User: The target is a DUF2141 domain-containing protein from Sphingomonadales.

Target sequence: MGFISVSGTRRAAPIWGLAALLSLTAASAPPPESGRPSIDVSISGLRNMNGQVLVCLTTNAKAFPDCSKDKASVKMAVKAVDAAHFRVAAPANGTYAIAVVHDENSNNKMDLAIFLPREGFGFSRNPTITVGAPSFKSASFAVTGDSEQAIRMKYML

Starting minibinder: SAEEELRILDIHREFMLRNIRRYFSGRERRRYRRMFLRKWRRARYYVERYLYGGGSARAARDALADMRAYVRHFLRRTRRSVGWRFFDDD

Predicted complex (target, then binder):
Amino acid sequence: MGFISVSGTRRAAPIWGLAALLSLTAASAPPPESGRPSIDVSISGLRNMNGQVLVCLTTNAKAFPDCSKDKASVKMAVKAVDAAHFRVAAPANGTYAIAVVHDENSNNKMDLAIFLPREGFGFSRNPTITVGAPSFKSASFAVTGDSEQAIRMKYML
Amino acid sequence: SAEEELRILDIHREFMLRNIRRYFSGRERRRYRRMFLRKWRRARYYVERYLYGGGSARAARDALADMRAYVRHFLRRTRRSVGWRFFDDD
């Protein structure tokens, strides 16, 4: 009377259970498109749910945080009501920084009063904000597969 | 309201004074502080006159532009950008 453990086989081949030896799942599951890494972004501290959040993902230290002239950047807009959590697909593994803007009137830009933002903003790694935007280095993080970033919004006005 | 616009000017003043202290010391700090405050006081004067007394909108805009130009000069000295327009593609 032996002990038959099926839990070990489940751990060893959960995706290839009974079909592991004669698995047809490789043919039915296309390879991941690129292994393109995904960044799970969560945003906290939005002062209201109006408009959208503009998102910029870049590797370009010279352009950061202004992605408008960086054709290689990933740019997206997420409705404020949906911005608590979303995903950004990075084109490859690498070192990235994220900048976000709470575009409350959906004009696809950050509005300024004199020279300070009227609207909220945030950066990956939540660096201390001084004069102007933080350095790329202070906001940058490595992407080596799927990763997470929690960004806290800041409002100067 | 007029009071909110003047409050915004006060926030800009405090922001700049804090960062002048952060990036400069001694004689250079005093020079930047003095020059910035001169431009800020001029801007505040013309903005307040426009808001409450029918003063010139053009004089207020020009004083604000002069202050912004000085702030831009300061940021070049600190190798910092005031590029808060991350997604503005003009």
């Amino acid at each position: 009377m032996g002990f038959i453990s099926v839990s070990g086989t489940r751990r060893a081949a959960p995706i290839w259970g009974l079909a592991a030896l004669l698995s047809l799942t490789a043919a039915s599951a296309p390879p991941p498109e690129s292994g393109r890494p995904s960044i799970d972004v969560s945003i906290s501290g939005l002062r209201n749910m109006n408009g959208q959040v503009l998102v910029c993902l870049t590797t370009n230290a010279k352009a950061f945080p202004d992605c408008s002239k960086d054709k290689a950047s990933v740019k997206m807009a997420v409705k404020a009501v949906d911005a608590a959590h979303f995903r950004v697909a990075a084109p490859a593994n690498g070192t990235y920084a994220i900048a976000v803007v709470h575009d409350e009137n959906s004009n696809n830009k950050m509005d300024l009063a004199i020279f300070l933002p009227r609207e909220g903003f945030g950066f990956s790694r939540n660096p201390t904000i001084t004069v102007g935007a933080p350095s790329f280095k202070s906001a940058s993080f490595a992407v080596t597969g799927d990763s997470e970033q929690a960004i806290r919004m800041k409002y100067m006005l | 309201s007029a009071e909110e616009e003047l409050r915004i000017l006060d926030i800009h003043r405090e922001f700049m004074l804090r960062n002048i202290r952060r990036y400069f010391s001694g004689r250079e700090r005093r020079r930047y502080r003095r020059m910035f405050l001169r431009k800020w006081r001029r801007a505040r004067y013309y903005v307040e006159r426009y808001l409450y007394g029918g003063g010139s909108a053009r004089a207020a805009r020009d004083a604000l532009a002069d202050m912004r130009a000085y702030v831009r000069h300061f940021l070049r000295r600190t190798r910092r950008s005031v590029g808060w327009r991350f997604f503005d593609d003009d």

Expert: All structures and outcomes here are computed predictions, not laboratory measurements.

User: What happens on changing the binder's glutamate 5 to tyrosine and valine 82 to phenylalanine?

Expert: The predicted effect is positive, and this candidate becomes the parent sequence. In helix 1, position 5 trades a salt bridge with target Arg118 for packing against target Ile114. In the binder's loop, Val82 only grazes target Gly132, whereas Phe82 rests on target Phe115. Both rings plausibly cover hydrophobic surface, but their contributions cannot be separated.

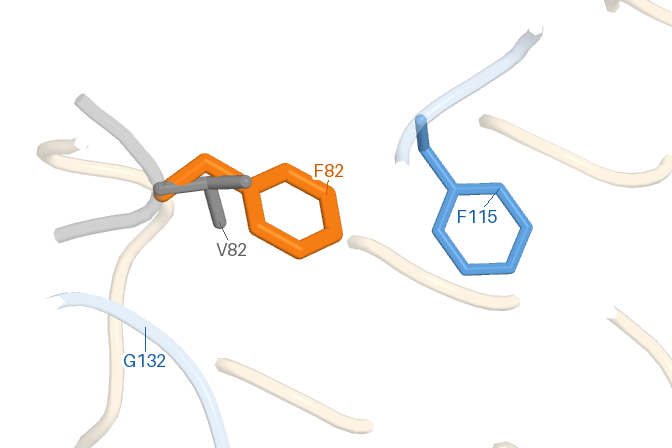
Valine 82 to phenylalanine near target Phe115 and Gly132, with the old side chain gray, the new one orange and target residues blue. Dashes in these pictures mark polar contacts in a single prediction; the text counts only contacts that most of the models share.

User: What about arginine 22 to histidine?

Expert: The prediction is essentially unchanged, so the parent sequence stays. This helix 1 position moves from target Thr130 to neighboring Val131, apparently an even exchange.

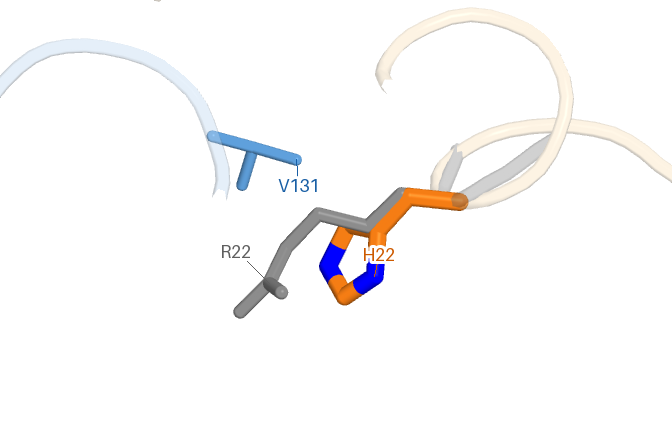
Arginine 22 to histidine near target Val131, with the old binder laid onto the new pose.

User: And arginine 85 to glycine?

Expert: It comes out ahead in the prediction and is carried forward. Loop residue Arg85 brushes target Pro65, Asp66 and Cys67, while glycine brushes only Asp66. These faint contacts do not explain the gain.

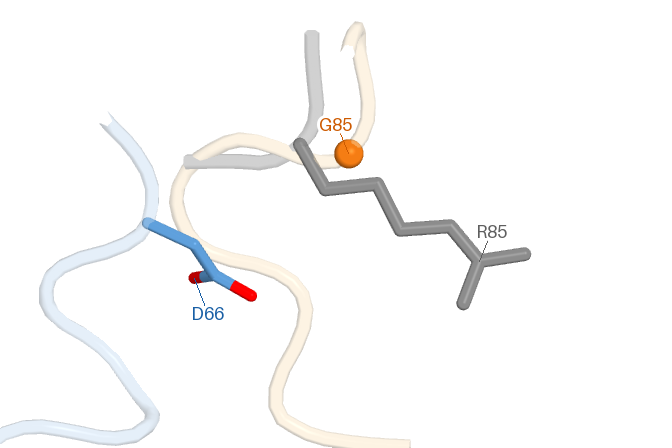
Arginine 85 to glycine near target Asp66.

User: How about arginine 68 to tyrosine, valine 71 to phenylalanine and tryptophan 84 to arginine?

Expert: The predicted effect is strongly negative, with no reliable placement of the binder. In the parent sequence, helix 3 residues Arg68 and Val71 meet target Ile114 and Phe115 respectively, and loop residue Trp84 lies among target Met110, Pro117, Phe121 and Met156. A charge probably suits that nonpolar patch poorly, though any of the three substitutions could contribute.

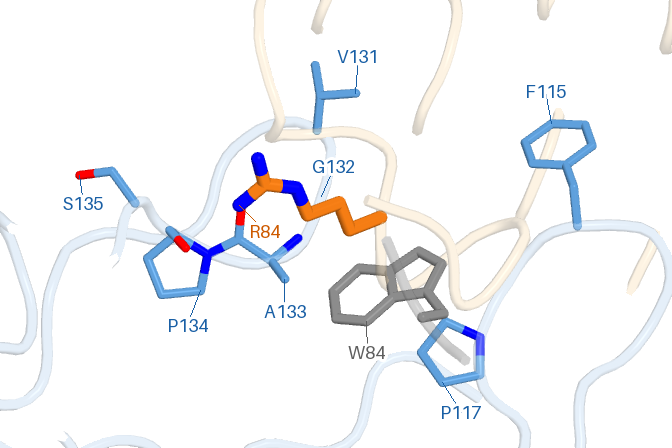
Tryptophan 84 to arginine, laid onto the earlier pose, near target Phe115, Pro117 and Val131 through Ser135.

User: What does arginine 80 to serine do?

Expert: It falls far behind in the prediction. Loop residue Arg80 leans on target Val131, while serine makes no lasting contact, and binder Phe82 loses its backbone hydrogen bond with target Ala133. Arginine's long side chain may help hold the loop in place.

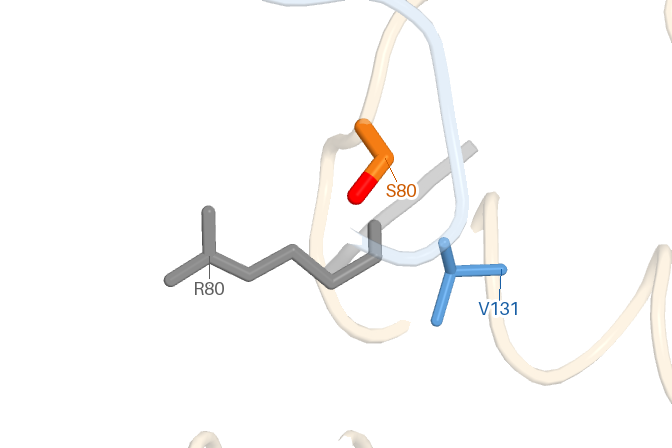
Arginine 80 to serine near target Val131.

User: And isoleucine 11 to leucine with phenylalanine 87 to arginine?

Expert: The pair has a large negative predicted effect. Position 11 in helix 1 keeps its contact with target Leu157. Loop residue Phe87 covers target Leu54, Val55, Cys56, Cys67 and Val101, but arginine meets target Asn108 instead. Leaving that hydrophobic surface, mostly on strands, is the likelier cause.

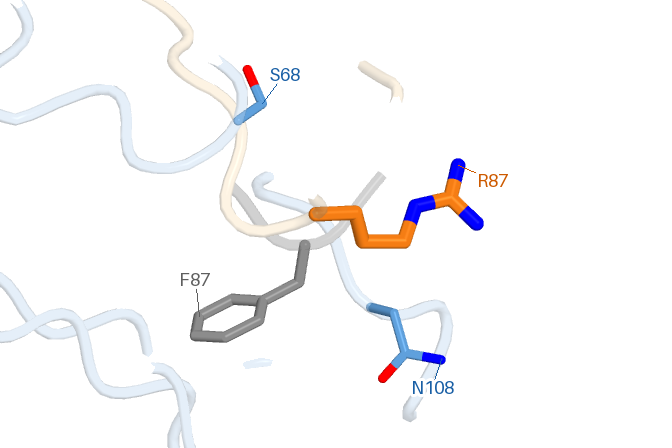
Phenylalanine 87 to arginine near target Ser68 and Asn108, with the old binder laid onto the new pose.

User: What about leucine 9 to phenylalanine with phenylalanine 82 to leucine?

Expert: This candidate comes out far behind in the prediction. Position 9 in helix 1 still meets target Ile114. Leu82 keeps target Phe115 but loses Val131 and the backbone hydrogen bond with Ala133. Binder Tyr5 and Trp84 also lose target Ile114 and Met156 respectively, suggesting that the disturbance spreads to nearby residues.

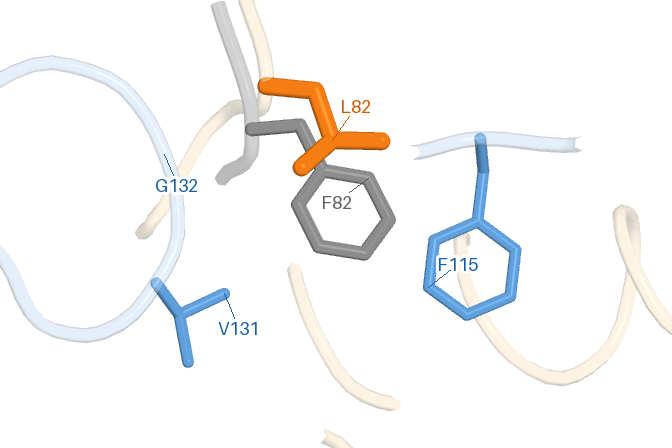
Phenylalanine 82 to leucine near target Phe115, Val131 and Gly132.

User: How does phenylalanine 87 to leucine fare?

Expert: The predicted effect is strongly negative. The pose shifts, and Leu87 sits against target Phe115 instead of the strand patch around Val55 and Val101. Hydrophobicity alone seems insufficient here, and the ring's size and flat shape probably matter.

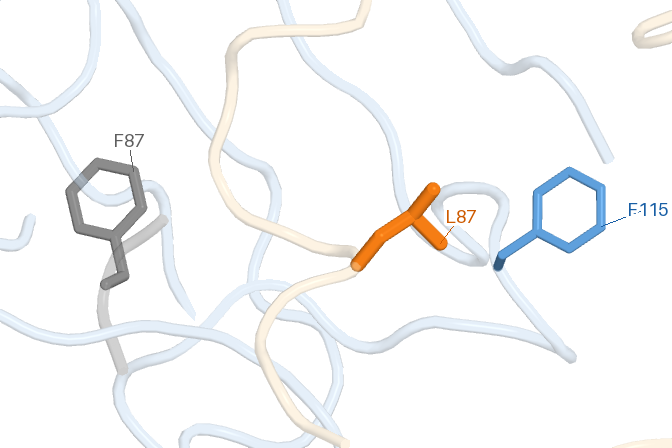
Phenylalanine 87 to leucine near target Phe115, with the old binder laid onto the new pose.

User: And phenylalanine 15 to isoleucine with valine 71 to methionine?

Expert: The prediction puts it far behind. From helix 1, Phe15 spans target Phe115, Leu116, Val131 and Met156, while isoleucine reaches only Leu116 and Met156. Met71 keeps target Phe115, but binder Tyr23 and Arg80 lose target Val131. The ring may be needed to bridge these target loops, though its removal is not tested alone.

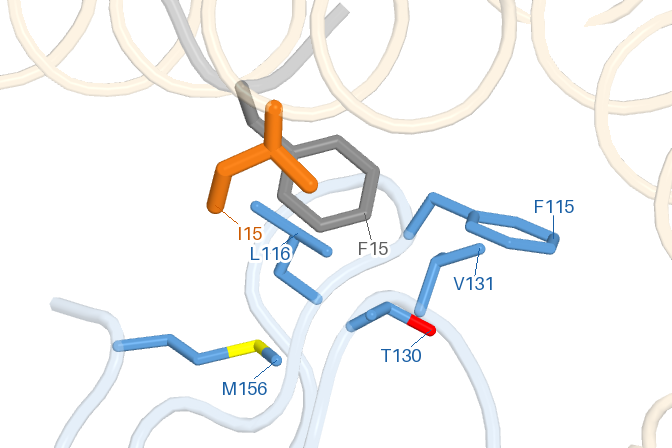
Phenylalanine 15 to isoleucine near target Phe115, Leu116, Thr130, Val131 and Met156.

User: What about histidine 12 to alanine with tyrosine 45 to phenylalanine?

Expert: The predicted effect is negative. His12 in helix 1 hydrogen bonds to the backbone of target Ala113, Phe115 and Leu116. Alanine retains some packing but cannot make those bonds, and the pose shifts. Position 45 in helix 2 has no stable target contact either way, which points toward the histidine without proving it.

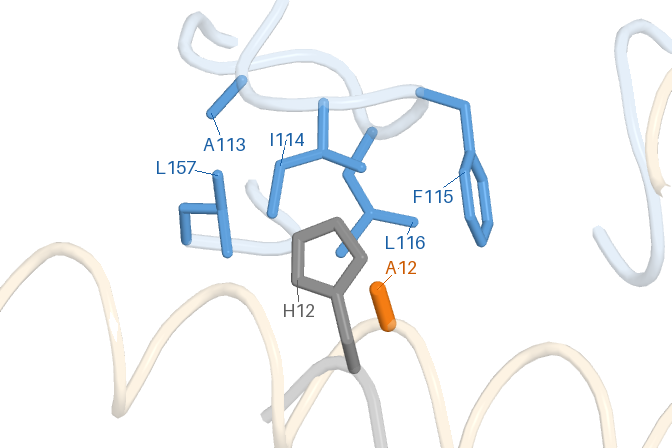
Histidine 12 to alanine near target Ala113 through Leu116 and Leu157.

User: How about phenylalanine 82 to tyrosine with aspartate 89 to tyrosine?

Expert: It comes out behind in the prediction. Loop residue Asp89 only skims target Ser68, whereas Tyr89 packs against target Leu54, Lys75 and Asn108 and hydrogen bonds to the backbones of Val55 and Asn108. Tyr82, however, loses its hold on target Phe115, Val131 and Ala133. The added contacts apparently do not compensate.

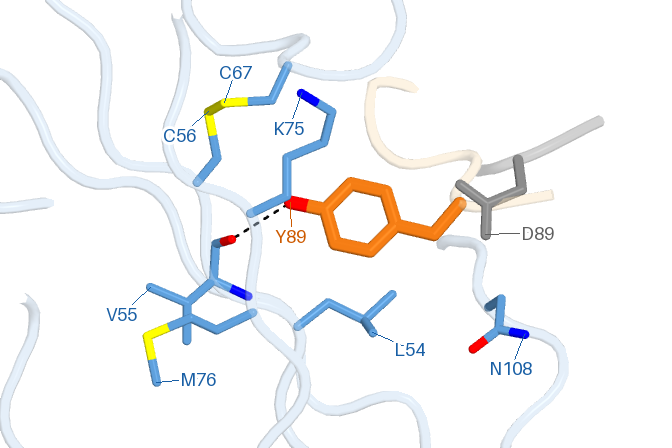
Aspartate 89 to tyrosine near target Leu54, Val55, Lys75 and Asn108, with the old binder laid onto the new pose.

User: And leucine 9 to valine, valine 71 to tyrosine and glycine 83 to tyrosine?

Expert: Together they have a positive predicted effect, and all enter the parent sequence. Tyr71 keeps the packing against target Phe115 and adds a hydrogen bond to the backbone of target Val131. Val9 retreats to the edge of target Ile114, and loop position 83 still only grazes target Pro65 and Ala133. Binder Phe82 loses its contacts, but helix 3 gains packing on target Ile114, Phe115 and Val131. Tyr71 is a plausible, unproven source of the gain.

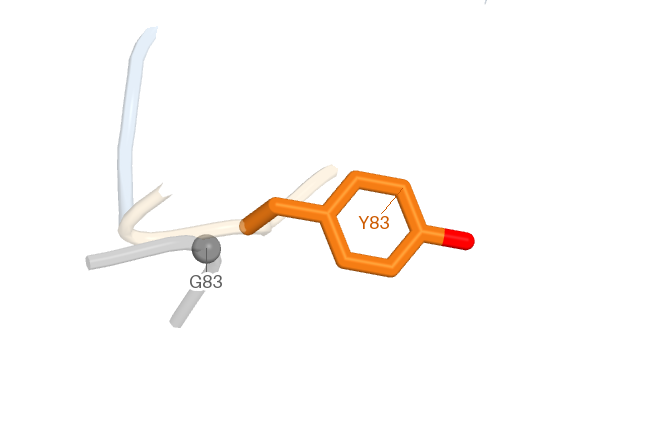
Glycine 83 to tyrosine, with no target residue close enough to be drawn.

User: What about isoleucine 11 to phenylalanine with phenylalanine 74 to valine?

Expert: This candidate lands far behind in the prediction. Phe11 touches target Leu116 as well as Leu157, but shortening position 74 in helix 3 removes its contact with target Val131, and the pose shifts. Either crowding at 11 or lost packing at 74 could be responsible.

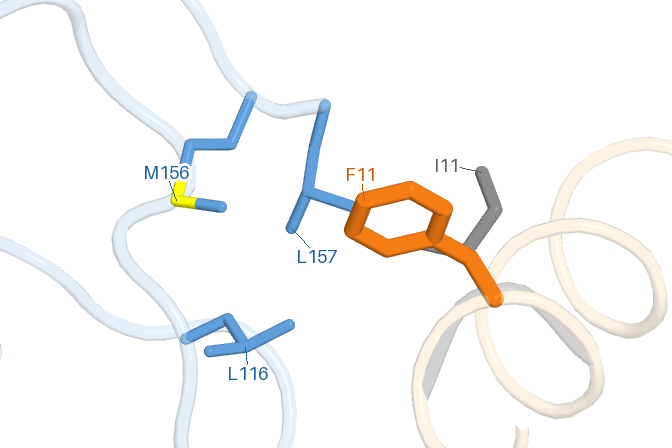
Isoleucine 11 to phenylalanine near target Leu116, Met156 and Leu157, with the old binder laid onto the new pose.

User: And phenylalanine 15 to leucine, leucine 64 to phenylalanine and phenylalanine 86 to leucine?

Expert: The predicted effect is strongly negative, and the binder's position becomes uncertain. In the parent sequence, Phe15 bridges target loops, Leu64 in helix 3 meets target Ile114, and loop residue Phe86 covers target Pro65, Ala99, Val101 and Met110. Removing two well-packed rings may loosen both regions.

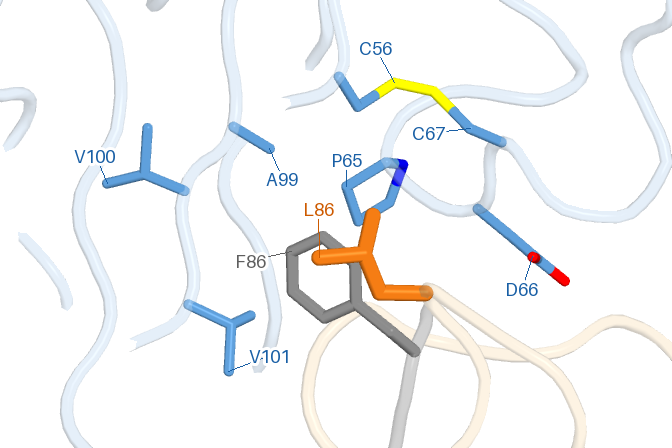
Phenylalanine 86 to leucine near target Cys56, Pro65, Ala99 and Val101.

User: What does changing glycine 85 to arginine do now?

Expert: It comes out about level in the prediction, so glycine stays. Either residue merely brushes target Asp66, although binder Met67 gains a contact with target Phe115. Glycine's earlier advantage seems to depend on the surrounding sequence.

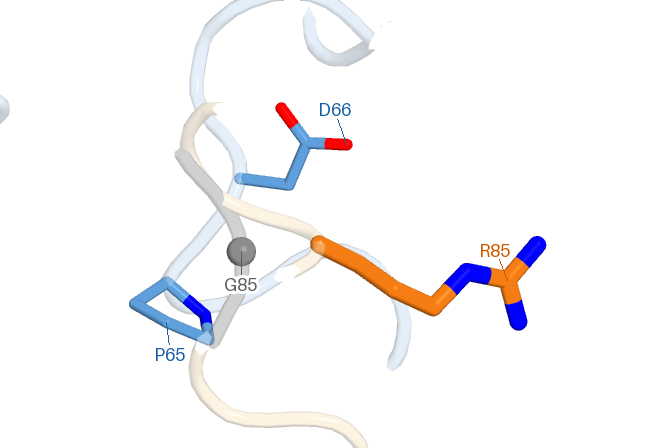
Glycine 85 to arginine near target Pro65 and Asp66.

User: How does tyrosine 71 to tryptophan fare?

Expert: It falls behind in the prediction. Tryptophan still lies against target Phe115, but the hydrogen bond to target Val131 disappears and the pose shifts. Tyrosine's slimmer ring and terminal hydroxyl probably fit this site better.

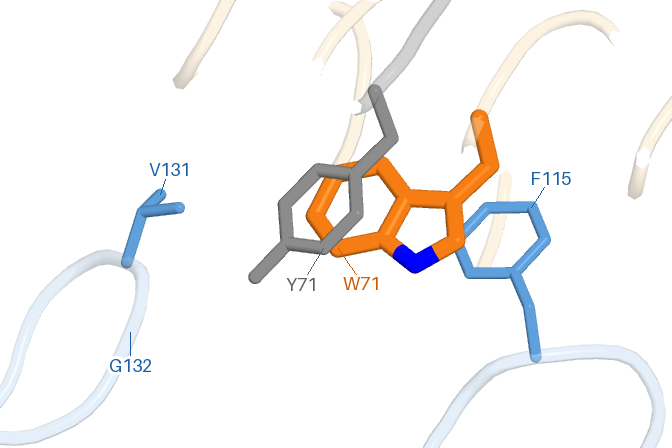
Tyrosine 71 to tryptophan near target Phe115, Val131 and Gly132.

User: And tyrosine 83 to glycine with glycine 85 to aspartate?

Expert: The predicted effect is positive, and both are kept. Gly83 grazes target Ala133 but no longer Pro65, while Asp85 skims target Leu112 as well as Asp66. Such marginal contacts leave the gain unexplained.

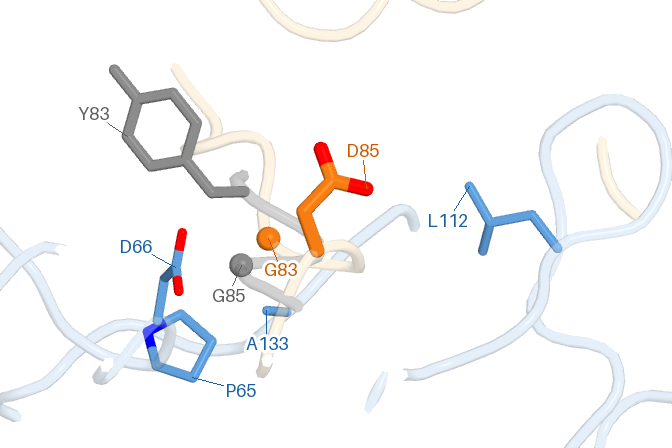
Tyrosine 83 to glycine and glycine 85 to aspartate near target Pro65, Asp66, Leu112 and Ala133.

User: What about tryptophan 84 to proline with phenylalanine 86 to histidine?

Expert: It comes out far behind in the prediction, without a dependable pose. In the parent sequence, Trp84 packs against target Pro117, Phe121, Gly132 and Met156, and Phe86 against target Pro65, Val101, Met110 and Phe123. Proline is smaller and restricts the backbone, and histidine is more polar, so either could undermine this packing.

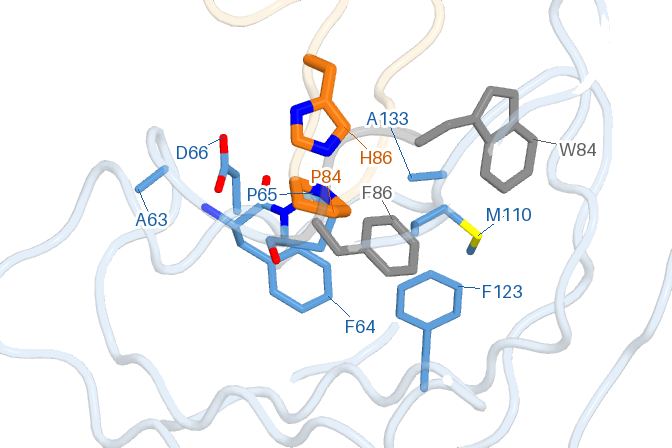
Tryptophan 84 to proline and phenylalanine 86 to histidine, laid onto the earlier pose, near target Pro65, Met110, Phe123 and Ala133.

User: Which candidate is best overall?

Expert: The best carries glutamate 5 to tyrosine, leucine 9 to valine, valine 71 to tyrosine, valine 82 to phenylalanine and arginine 85 to aspartate. It comes out far ahead of the start in the prediction, with a confidently modelled interface.

Its sequence: SAEEYLRIVDIHREFMLRNIRRYFSGRERRRYRRMFLRKWRRARYYVERYLYGGGSARAARDALADMRAYYRHFLRRTRRSFGWDFFDDD

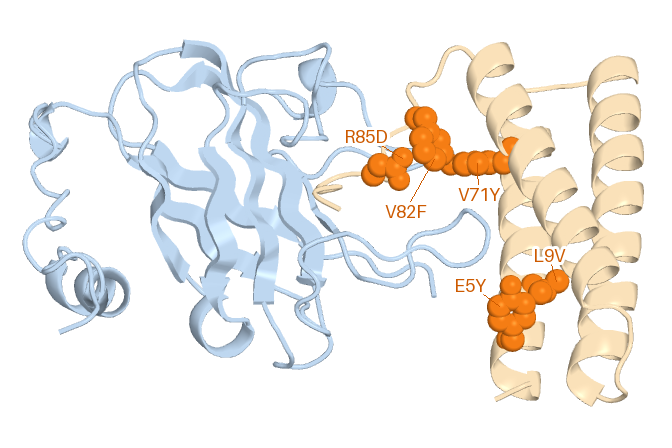
The final complex, with the target pale blue, the binder pale orange and side chains that differ from the start as orange spheres.

User: What does this target want from a binder?

Expert: The predictions favor hydrophobic packing supported by hydrogen bonds to the target's backbone. On the binder's helices, that means His12 bonding to the target loop around Phe115, a ring at 15 spanning target Phe115, Val131 and Met156, and tyrosine at 71 reaching the backbone of target Val131. Binder Tyr5, Ile11 and Phe74 add packing on target Ile114, Leu157 and Val131 respectively.

In the binder's loop, they favor a long arginine at 80 and aromatic Trp84, Phe86 and Phe87 over the target's nonpolar strands and adjacent loops. Phe82 is retained, though it ends without a firm contact, and positions 83 and 85 follow no clear rule.

Single substitutions argue against serine at 80, leucine at 87 and tryptophan at 71. With less certainty, because the substitutions come in combinations, the predictions also disfavor removing His12's hydrogen bonds, shrinking the aromatic side chains at 15, 74, 84 and 86, or placing a charge at 84 or 87.